Single and combined replacements in a nanobody against a Mycolicibacterium DUF1876 protein

The target is a DUF1876 domain-containing protein from Mycolicibacterium, possibly just one domain of it: MDGDHGHRTRKDWVVTVSVDEYGGQTRAKARLRWRDQEAVGVGLASMAANARYSARVGDELAVARALSDLSRRMMAGAVQHIEAIDQPGI

The starting binder is a 113-residue nanobody (VHH): QVQLQESGGGLVQAGGSLRLSCAASGNIDDLLENGWYRQAPGKEREFVAAIIWSGDKFYADSVKGRFTISRDNAKNTVYLQMNSLKPEDTAVYYCASWDPIYWGQGTQVTVSS

A model of the two together, with the target as the first chain:
């Protein structure tokens, strides 16, 4: 028997990835926003003259790298926050 | 709100080496990427090398194996070690950071034959 206070809370987080080309590189930015905060990861892939792989492969590499970078940035931010609590500013 | 200061350019003979430095200051905790671009006279600025937050490194095909990008987080400085220089490497080299894009003033690299 569940009362009003027994309902499960769900929070959805959305990552938006944008891809552009500049200076011969494909750049992907993976952006996560929550409340007043934002984190962005970046991934690059060469637009090599070699046609062995399609432009789709370049985009996929850039996007994958951006998501990996976003994950690492979130982890680093969490670690810094924990360290600030353990070593208050003196 | 980010300042970039390049150093290390100059004149060098083909086959020689130079090391460029890019010191970053200001609100640098939000930087996504530091990199180097170059522009030869009459040409558009082209990508050379970049290092992103994770430490992953990227190079243009024309410099792969000859140039090495690195970062010293304690000094907030990014380096470009340029070895086996060729006359075609002659350009103004610009440090860049993202996001948004900030540019340094550029440093001239001249490679004589």
């Amino acid at each position: 028997m569940d009362g009003d206070h027994g309902h499960r809370t769900r929070k959805d987080w959305v990552v938006t990835v944008s891809v552009d080309e500049y200076g011969g590189q494909t750049r992907a930015k993976a952006r996560l926003r929550w409340r007043d905060q934002e984190a962005v990861g970046v991934g690059l892939a060469s637009m090599a003259a070699n046609a062995r792989y399609s432009a789709r492969v370049g985009d996929e590499l850039a996007v994958a790298r951006a998501l990996s970078d976003l994950s690492r940035r979130m982890m680093a931010g969490a670690v810094q926050h924990i360290e600030a609590i353990d070593q208050p500013g003196i | 709100q980010v300042q970039l200061q390049e150093s290390g350019g100059g004149l060098v003979q083909a086959g020689g080496s130079l090391r460029l430095s890019c010191a970053a200051s200001g609100n640098i905790d939000d930087l996504l990427e530091n990199g180097w671009y170059r522009q030869a006279p009459g040409k558009e600025r082209e990508f050379v090398a970049a290092i992103i937050w994770s430490g992953d490194k990227f190079y243009a095909d024309s410099v792969k194996g000859r140039f090495t990008i690195s970062r010293d987080n304690a000094k907030n400085t990014v380096y470009l070690q340029m070895n086996s220089l060729k006359p075609e490497d002659t350009a103004v080299y610009y440090c860049a950071s993202w996001d948004p894009i900030y540019w340094g003033q550029g440093t001239q690299v001249t490679v004589s034959s």

The site spans target strands bearing Tyr22, Gln25, Arg27, Lys29 and the hydrophobic Val40, Val42 and Leu44, along with a helical stretch bearing Asp69, Arg72 and Arg73. The nanobody meets it with all three CDR loops and part of its framework. Numbering is sequential along each chain and follows no antibody scheme.

All structures and binding outcomes here are computer predictions, not measurements. Each variant is made from, and compared with, the best design so far, called the parent.

1. Is F58N, in CDR2, predicted to enhance affinity, reduce it or leave it unchanged? Result: Predicted affinity is about unchanged, and the parent stays. Binder Phe58 rests against target Leu44 and Arg65. Asn58 keeps Leu44, gives up Arg65 and hydrogen-bonds to Gln25, while nearby contacts shift. The new polar contact may offset the loss of the ring.

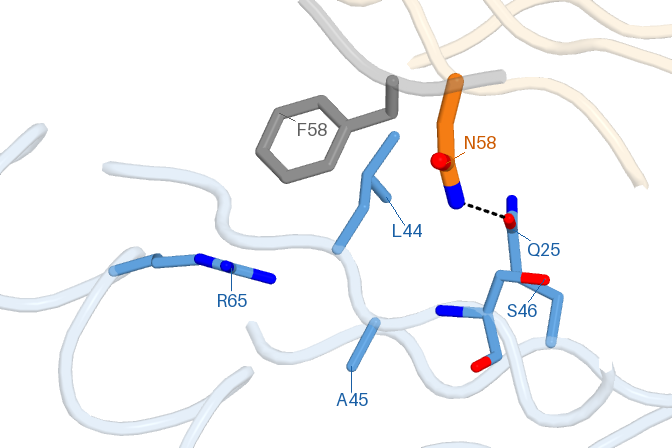
F58N near target Gln25, Leu44 and Arg65, with the old side chain gray, the new one orange and target residues blue. In every panel, a dashed line is a polar contact in that particular model; the text counts only contacts that most of the models share.

2. Does F58M make the binder stick better in the model? Result: No, predicted binding is worse. The ring that lies against target Leu44 and Arg65 becomes a flexible chain, and no reliable pose emerges. Hydrophobic character alone seems insufficient at this position.

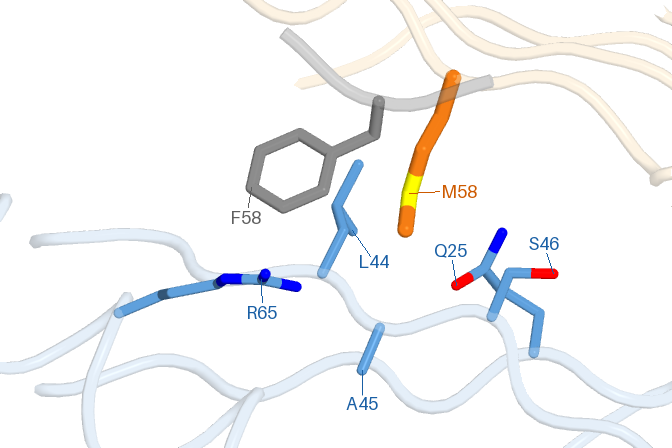
F58M beside target Gln25, Leu44 and Arg65.

3. Is the CDR2 variant S54E expected to keep, gain or lose binding? Result: It is expected to lose binding. Binder Ser54 only grazes target Asp69 and Arg72, and the glutamate variant cannot be placed with confidence. A longer side chain may crowd the helix, and its charge may repel Asp69.

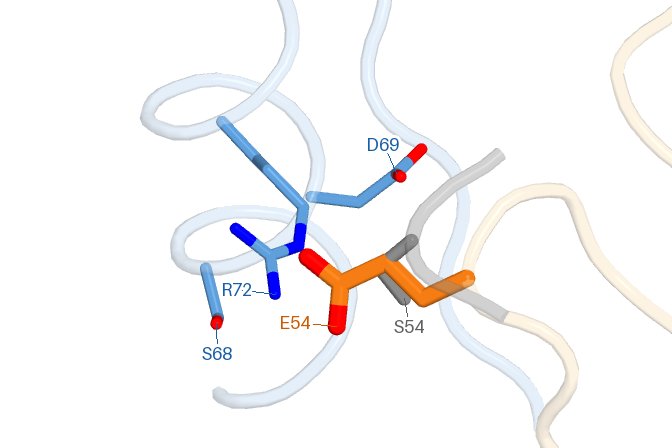
S54E beside target Ser68, Asp69 and Arg72.

4. How would you categorise W53H, in CDR2: affinity-enhancing, affinity-reducing or affinity-neutral? Result: It is predicted to be affinity-enhancing, and this variant becomes the parent. Binder Trp53 leans on target Arg73. His53 retains that contact, touches Val42, and hydrogen-bonds to Asp69 and the Val40 backbone. The smaller, more polar ring appears to suit the junction of strand and helix. Elsewhere, binder Arg45 gains contact with target Tyr22, and binder Ile52 with target Leu44.

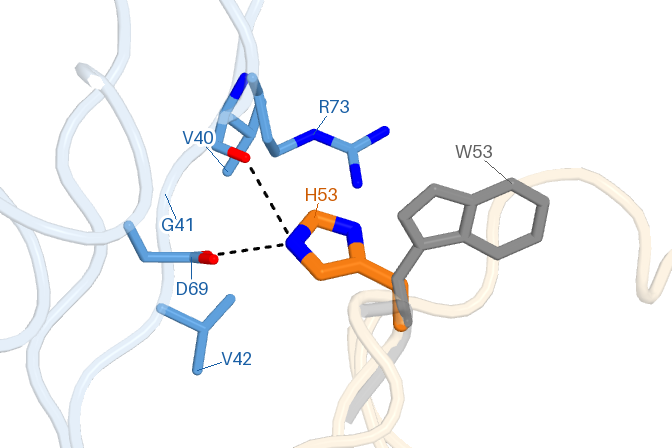
W53H among target Val40, Val42, Asp69 and Arg73, with the old binder laid onto the new pose.

5. Does N34Q + I52N + F58N tighten the modelled binding? Result: No, predicted binding is far worse. In the parent, Asn34 of CDR1 has no steady partner, Ile52 covers target Val42 and Leu44, and Phe58 also meets Leu44. The variant has no dependable pose. Lost hydrophobic packing may contribute, but the three effects cannot be separated here.

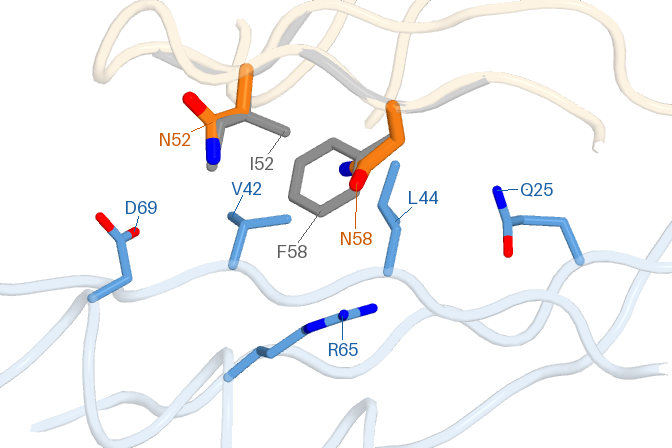
F58N and I52N overlaid on the parent's pose, near target Gln25, Val42 and Leu44.

6. Should I52N alone keep, gain or lose binding? Result: A large loss is predicted. Binder Ile52, in CDR2, supplies a nonpolar surface for target Val42 and Leu44, and with asparagine the model finds no convincing placement. In this parent, a polar amide apparently cannot make up for that packing.

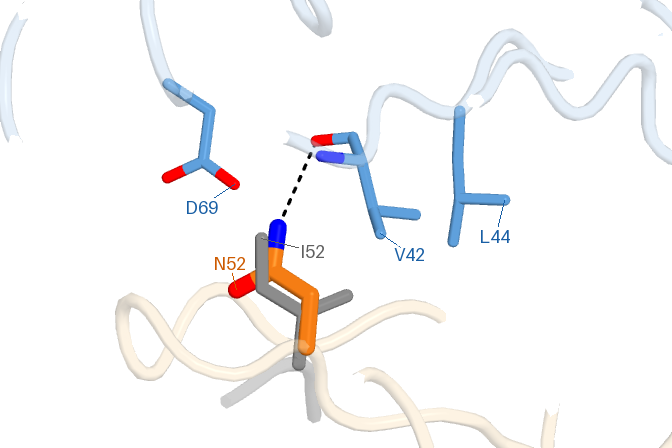
I52N beside target Val42, Leu44 and Asp69.

7. Is I52F affinity-enhancing, affinity-reducing or affinity-neutral? Result: It is computed to be strongly affinity-reducing. Phenylalanine is still hydrophobic, yet the bound arrangement becomes uncertain. The space that binder Ile52 fills over target Val42 and Leu44 may be too tight for an aromatic ring.

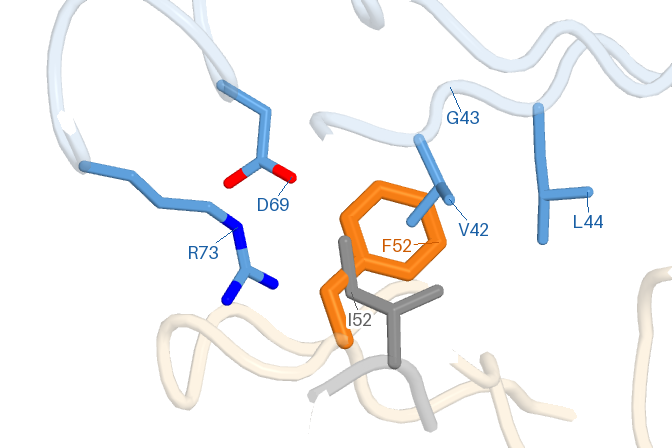
I52F near target Val42, Gly43 and Leu44.

8. Would I52Y + S54K + Y59L, all in CDR2, help the binder hold the target? Result: No, modelled binding is much weaker, with no trustworthy pose. The parent's Ile52 sits on target Val42 and Leu44, while its Ser54 brushes the helix and its Tyr59 brushes Ser46. Bulk at 52 or a lysine near target Arg72 could hurt, but neither is isolated.

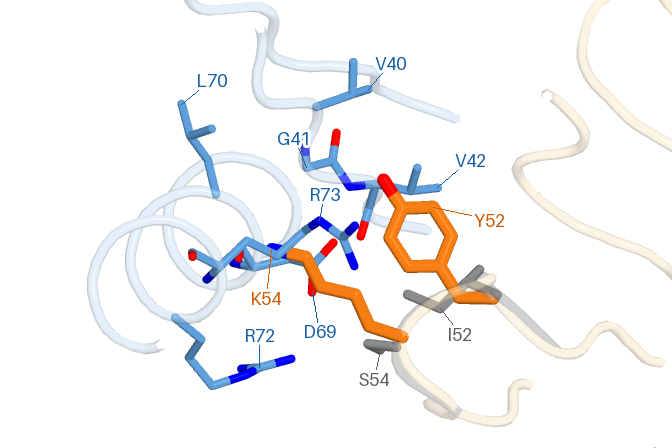
I52Y and S54K overlaid on the parent's pose, near target Val42, Asp69 and Arg72.

9. Is the CDR3 variant D99Q likely to keep, gain or lose binding? Result: It is predicted to lose a great deal. Binder Asp99 forms salt bridges with target Lys29 and Arg31, which neutral glutamine cannot reproduce. The variant has no reliable pose, and the missing negative charge is a plausible cause.

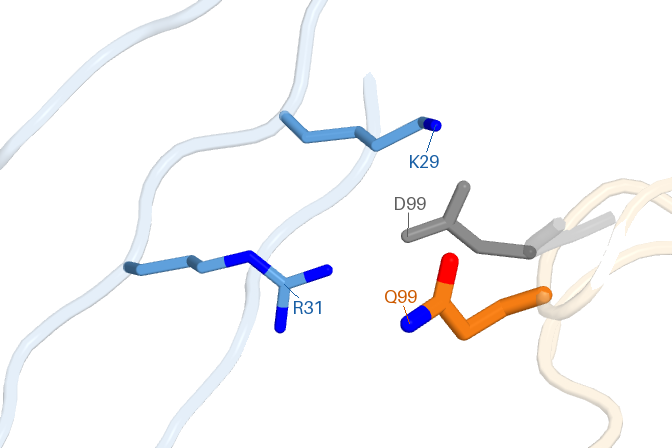
D99Q overlaid on the parent's pose, beside target Lys29 and Arg31.

10. Which describes W98R, in CDR3: enhancing, reducing or neutral for affinity? Result: The prediction is affinity-reducing. Binder Trp98 lies against target Arg27, whereas the arginine variant cannot be confidently positioned. Aromatic rings pair well with arginine, so the replacement probably trades favorable packing for repulsion between like charges.

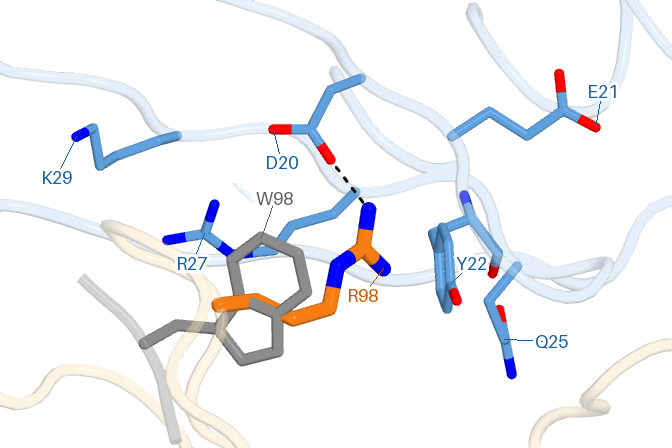
W98R near target Asp20, Arg27 and Lys29.

11. Does I52Y + S54G + F58M make the binder stick better? Result: No, computed binding is far worse. The replacements alter the binder's packing on target Val42 and Leu44 and remove its serine side chain beside the helix, leaving no credible pose. F58M is already unfavorable alone in the starting design, but its share here is unknown.

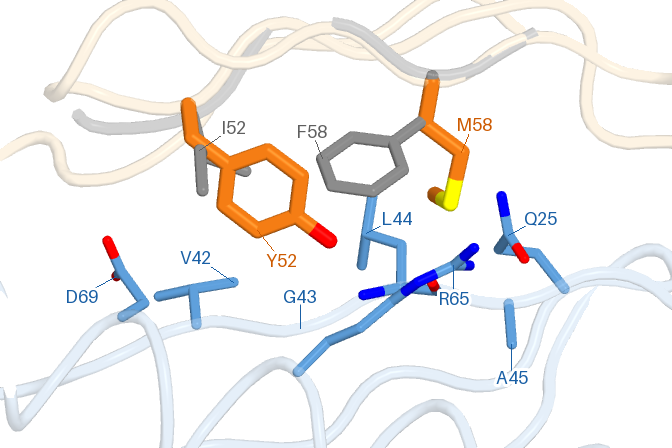
I52Y and F58M overlaid on the parent's pose, near target Val42, Leu44 and Arg65.

12. Would you expect S54R to keep, gain or lose binding? Result: The model predicts a large loss. Binder Ser54 lightly touches target Asp69 and Arg72. Arginine could in principle pair with Asp69, but no settled pose appears. Since glutamate also fares badly, size may matter more than the sign of the charge.

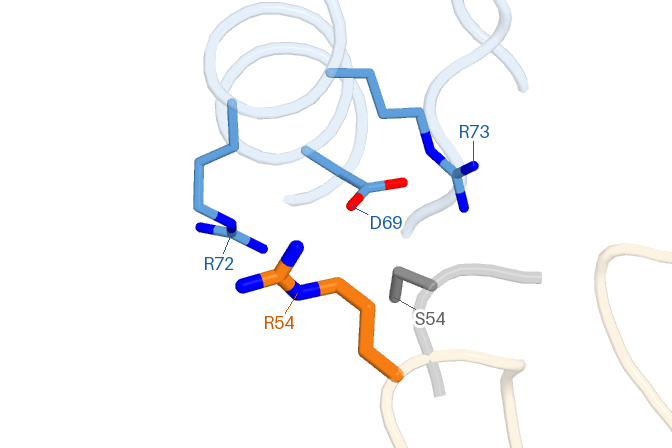
S54R beside target Asp69, Arg72 and Arg73.

13. Does F58L count as affinity-enhancing, affinity-reducing or affinity-neutral? Result: It is predicted to be strongly affinity-reducing. Binder Phe58 contacts target Leu44, and the leucine variant yields no clear arrangement. With methionine also unfavorable and asparagine tolerated, the position may need either a flat ring or a hydrogen-bonding group.

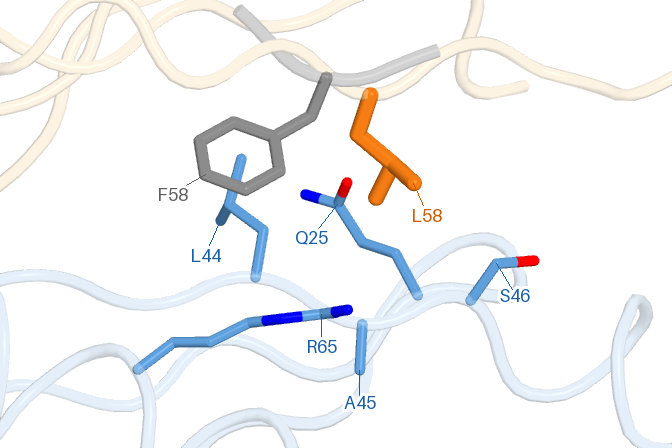
F58L near target Gln25, Leu44 and Ala45.

14. Does D56P, in CDR2, improve the binder's grip? Result: No, predicted binding falls sharply. Binder Asp56 makes a salt bridge with target Arg72, and the proline variant has no dependable placement. Proline both removes the charge and restricts the backbone, so either effect could be responsible.

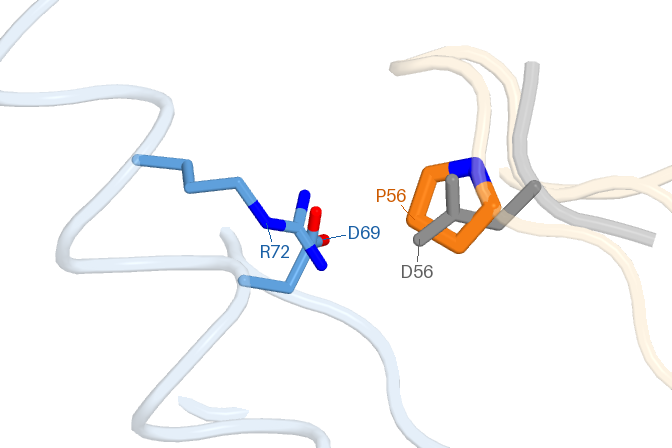
D56P beside target Asp69 and Arg72.

15. Is I52N + F58N + I101F expected to keep, gain or lose binding? Result: It is expected to gain binding, and it becomes the parent. Binder Asn52 keeps isoleucine's contacts with target Val42 and Leu44 and adds a hydrogen bond to the Val42 backbone. Binder Asn58 stays on Leu44, reaches Ala45 and hydrogen-bonds to Gln25. In CDR3, where Ile101 has no steady contact, Phe101 lies against target Tyr22 and Arg27. Binder Glu33 and Ser54 gain hydrogen bonds to target Gln25 and Asp69 respectively, while binder Arg45 and Asp99 lose some packing. The same two asparagines fare very badly alongside N34Q, as does I52N alone, so context matters. Phe101 may steady a pose in which they can form their bonds, but it is never tested by itself.

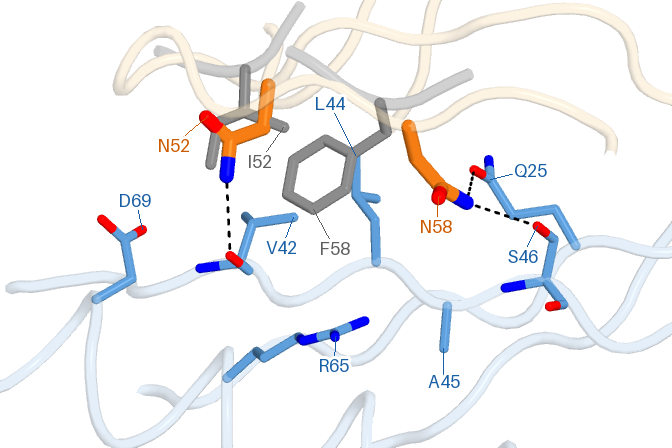
F58N and I52N among target Gln25, Val42, Leu44 and Ala45.

16. How would you class S54T: enhancing, reducing or neutral for affinity? Result: It greatly reduces predicted affinity. In this parent, Ser54 hydrogen-bonds to target Asp69 and Arg73. Threonine keeps the hydroxyl, yet gives no reliable pose, suggesting that even an extra methyl group is hard to accommodate.

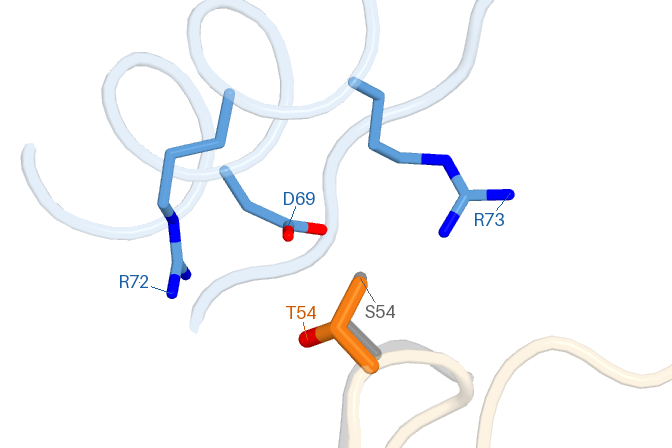
S54T overlaid on the parent's pose, beside target Asp69, Arg72 and Arg73.

17. Does E33V, in CDR1, make the binder stick better? Result: Yes, predicted binding improves, and this variant becomes the parent. Binder Glu33 forms a salt bridge with target Arg27, hydrogen-bonds to Gln25 and touches Leu44. Val33 keeps only the Leu44 contact, but binder Tyr37 gains a hydrogen bond to target Gln25, and binder Trp98 gains one to Asp20. His53 and Trp98 of the binder lose packing on Val40 and Val42 respectively. A compact nonpolar residue may avoid the cost of burying a charge while letting its neighbors serve the polar groups.

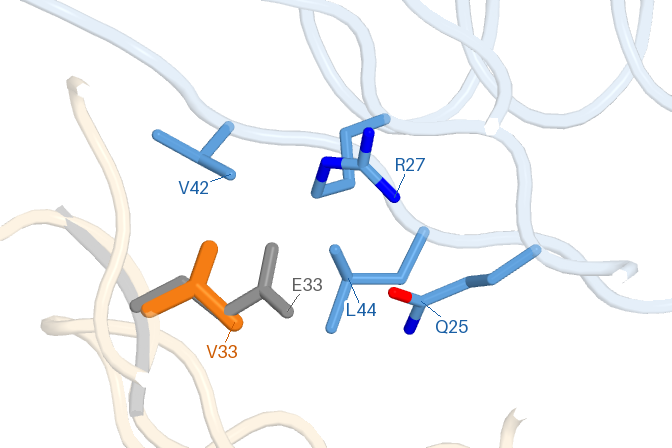
E33V near target Gln25, Arg27 and Leu44.

18. Should N52M keep, gain or lose binding? Result: It is predicted to lose heavily, so the parent stays. Binder Met52 touches target Val42 and Leu44 but lacks asparagine's hydrogen bond to the Val42 backbone. Binder His53 also loses its Val40 backbone bond and Val42 contact, and binder Ser54 its bond to Asp69. The longer side chain seems to disturb the adjoining stretch of CDR2.

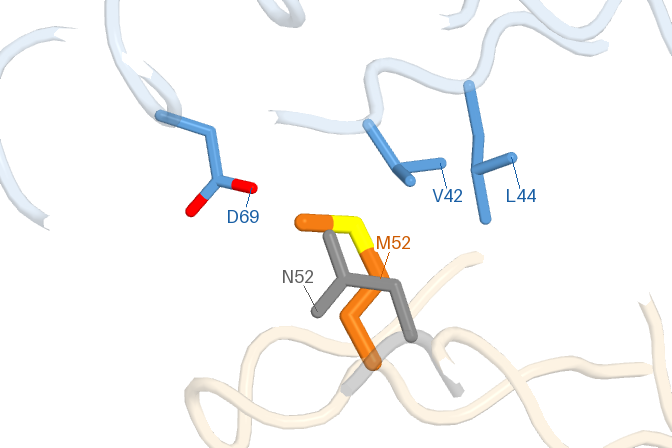
N52M beside target Val42, Leu44 and Asp69.

The best design overall is variant 17, carrying E33V + I52N + W53H + F58N + I101F: QVQLQESGGGLVQAGGSLRLSCAASGNIDDLLVNGWYRQAPGKEREFVAAINHSGDKNYADSVKGRFTISRDNAKNTVYLQMNSLKPEDTAVYYCASWDPFYWGQGTQVTVSS

Its predicted binding is far better than that of the starting design, and its modelled interface is moderately confident.

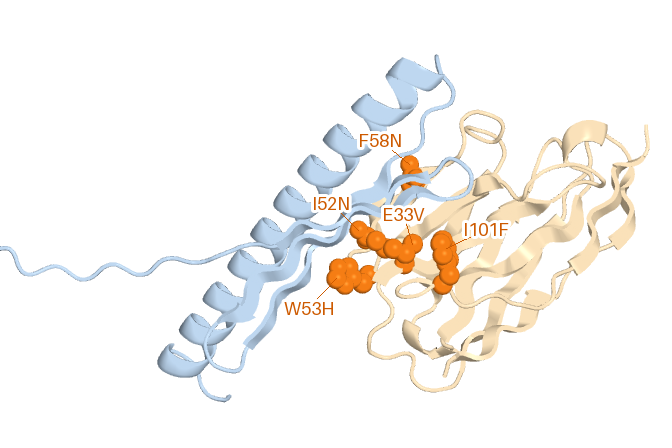
The whole final complex, with the target pale blue, the binder pale orange and side chains that differ from the start as orange spheres.

Against this target, the predictions favor a compact, hydrogen-bonding CDR2. Binder Asn52 and His53 engage the strand backbone at Val42 and Val40, while His53, a small Ser54 and an acidic Asp56 meet the helix at Asp69, Arg72 and Arg73. Binder Asn58 bonds to target Gln25 and Ser46. The two asparagines are favored as a set with Phe101, and in the earlier parent position 52 prefers isoleucine.

Around target Tyr22 and Arg27, the favored design places the aromatic Tyr37, Trp98, Phe101 and Trp103, with the acidic Asp99 facing target Lys29. Its nonpolar Leu32 and Val33 cover target Val40, Val42 and Leu44, and its Phe47 pairs backbone to backbone with target Gly23. The roles of Leu32 and the framework residues rest on modelled contacts alone.

The predictions argue against anything larger than serine at 54, aromatic rings or methionine at 52, leucine or methionine at 58, proline at 56, arginine at 98 and glutamine in place of the acid at 99.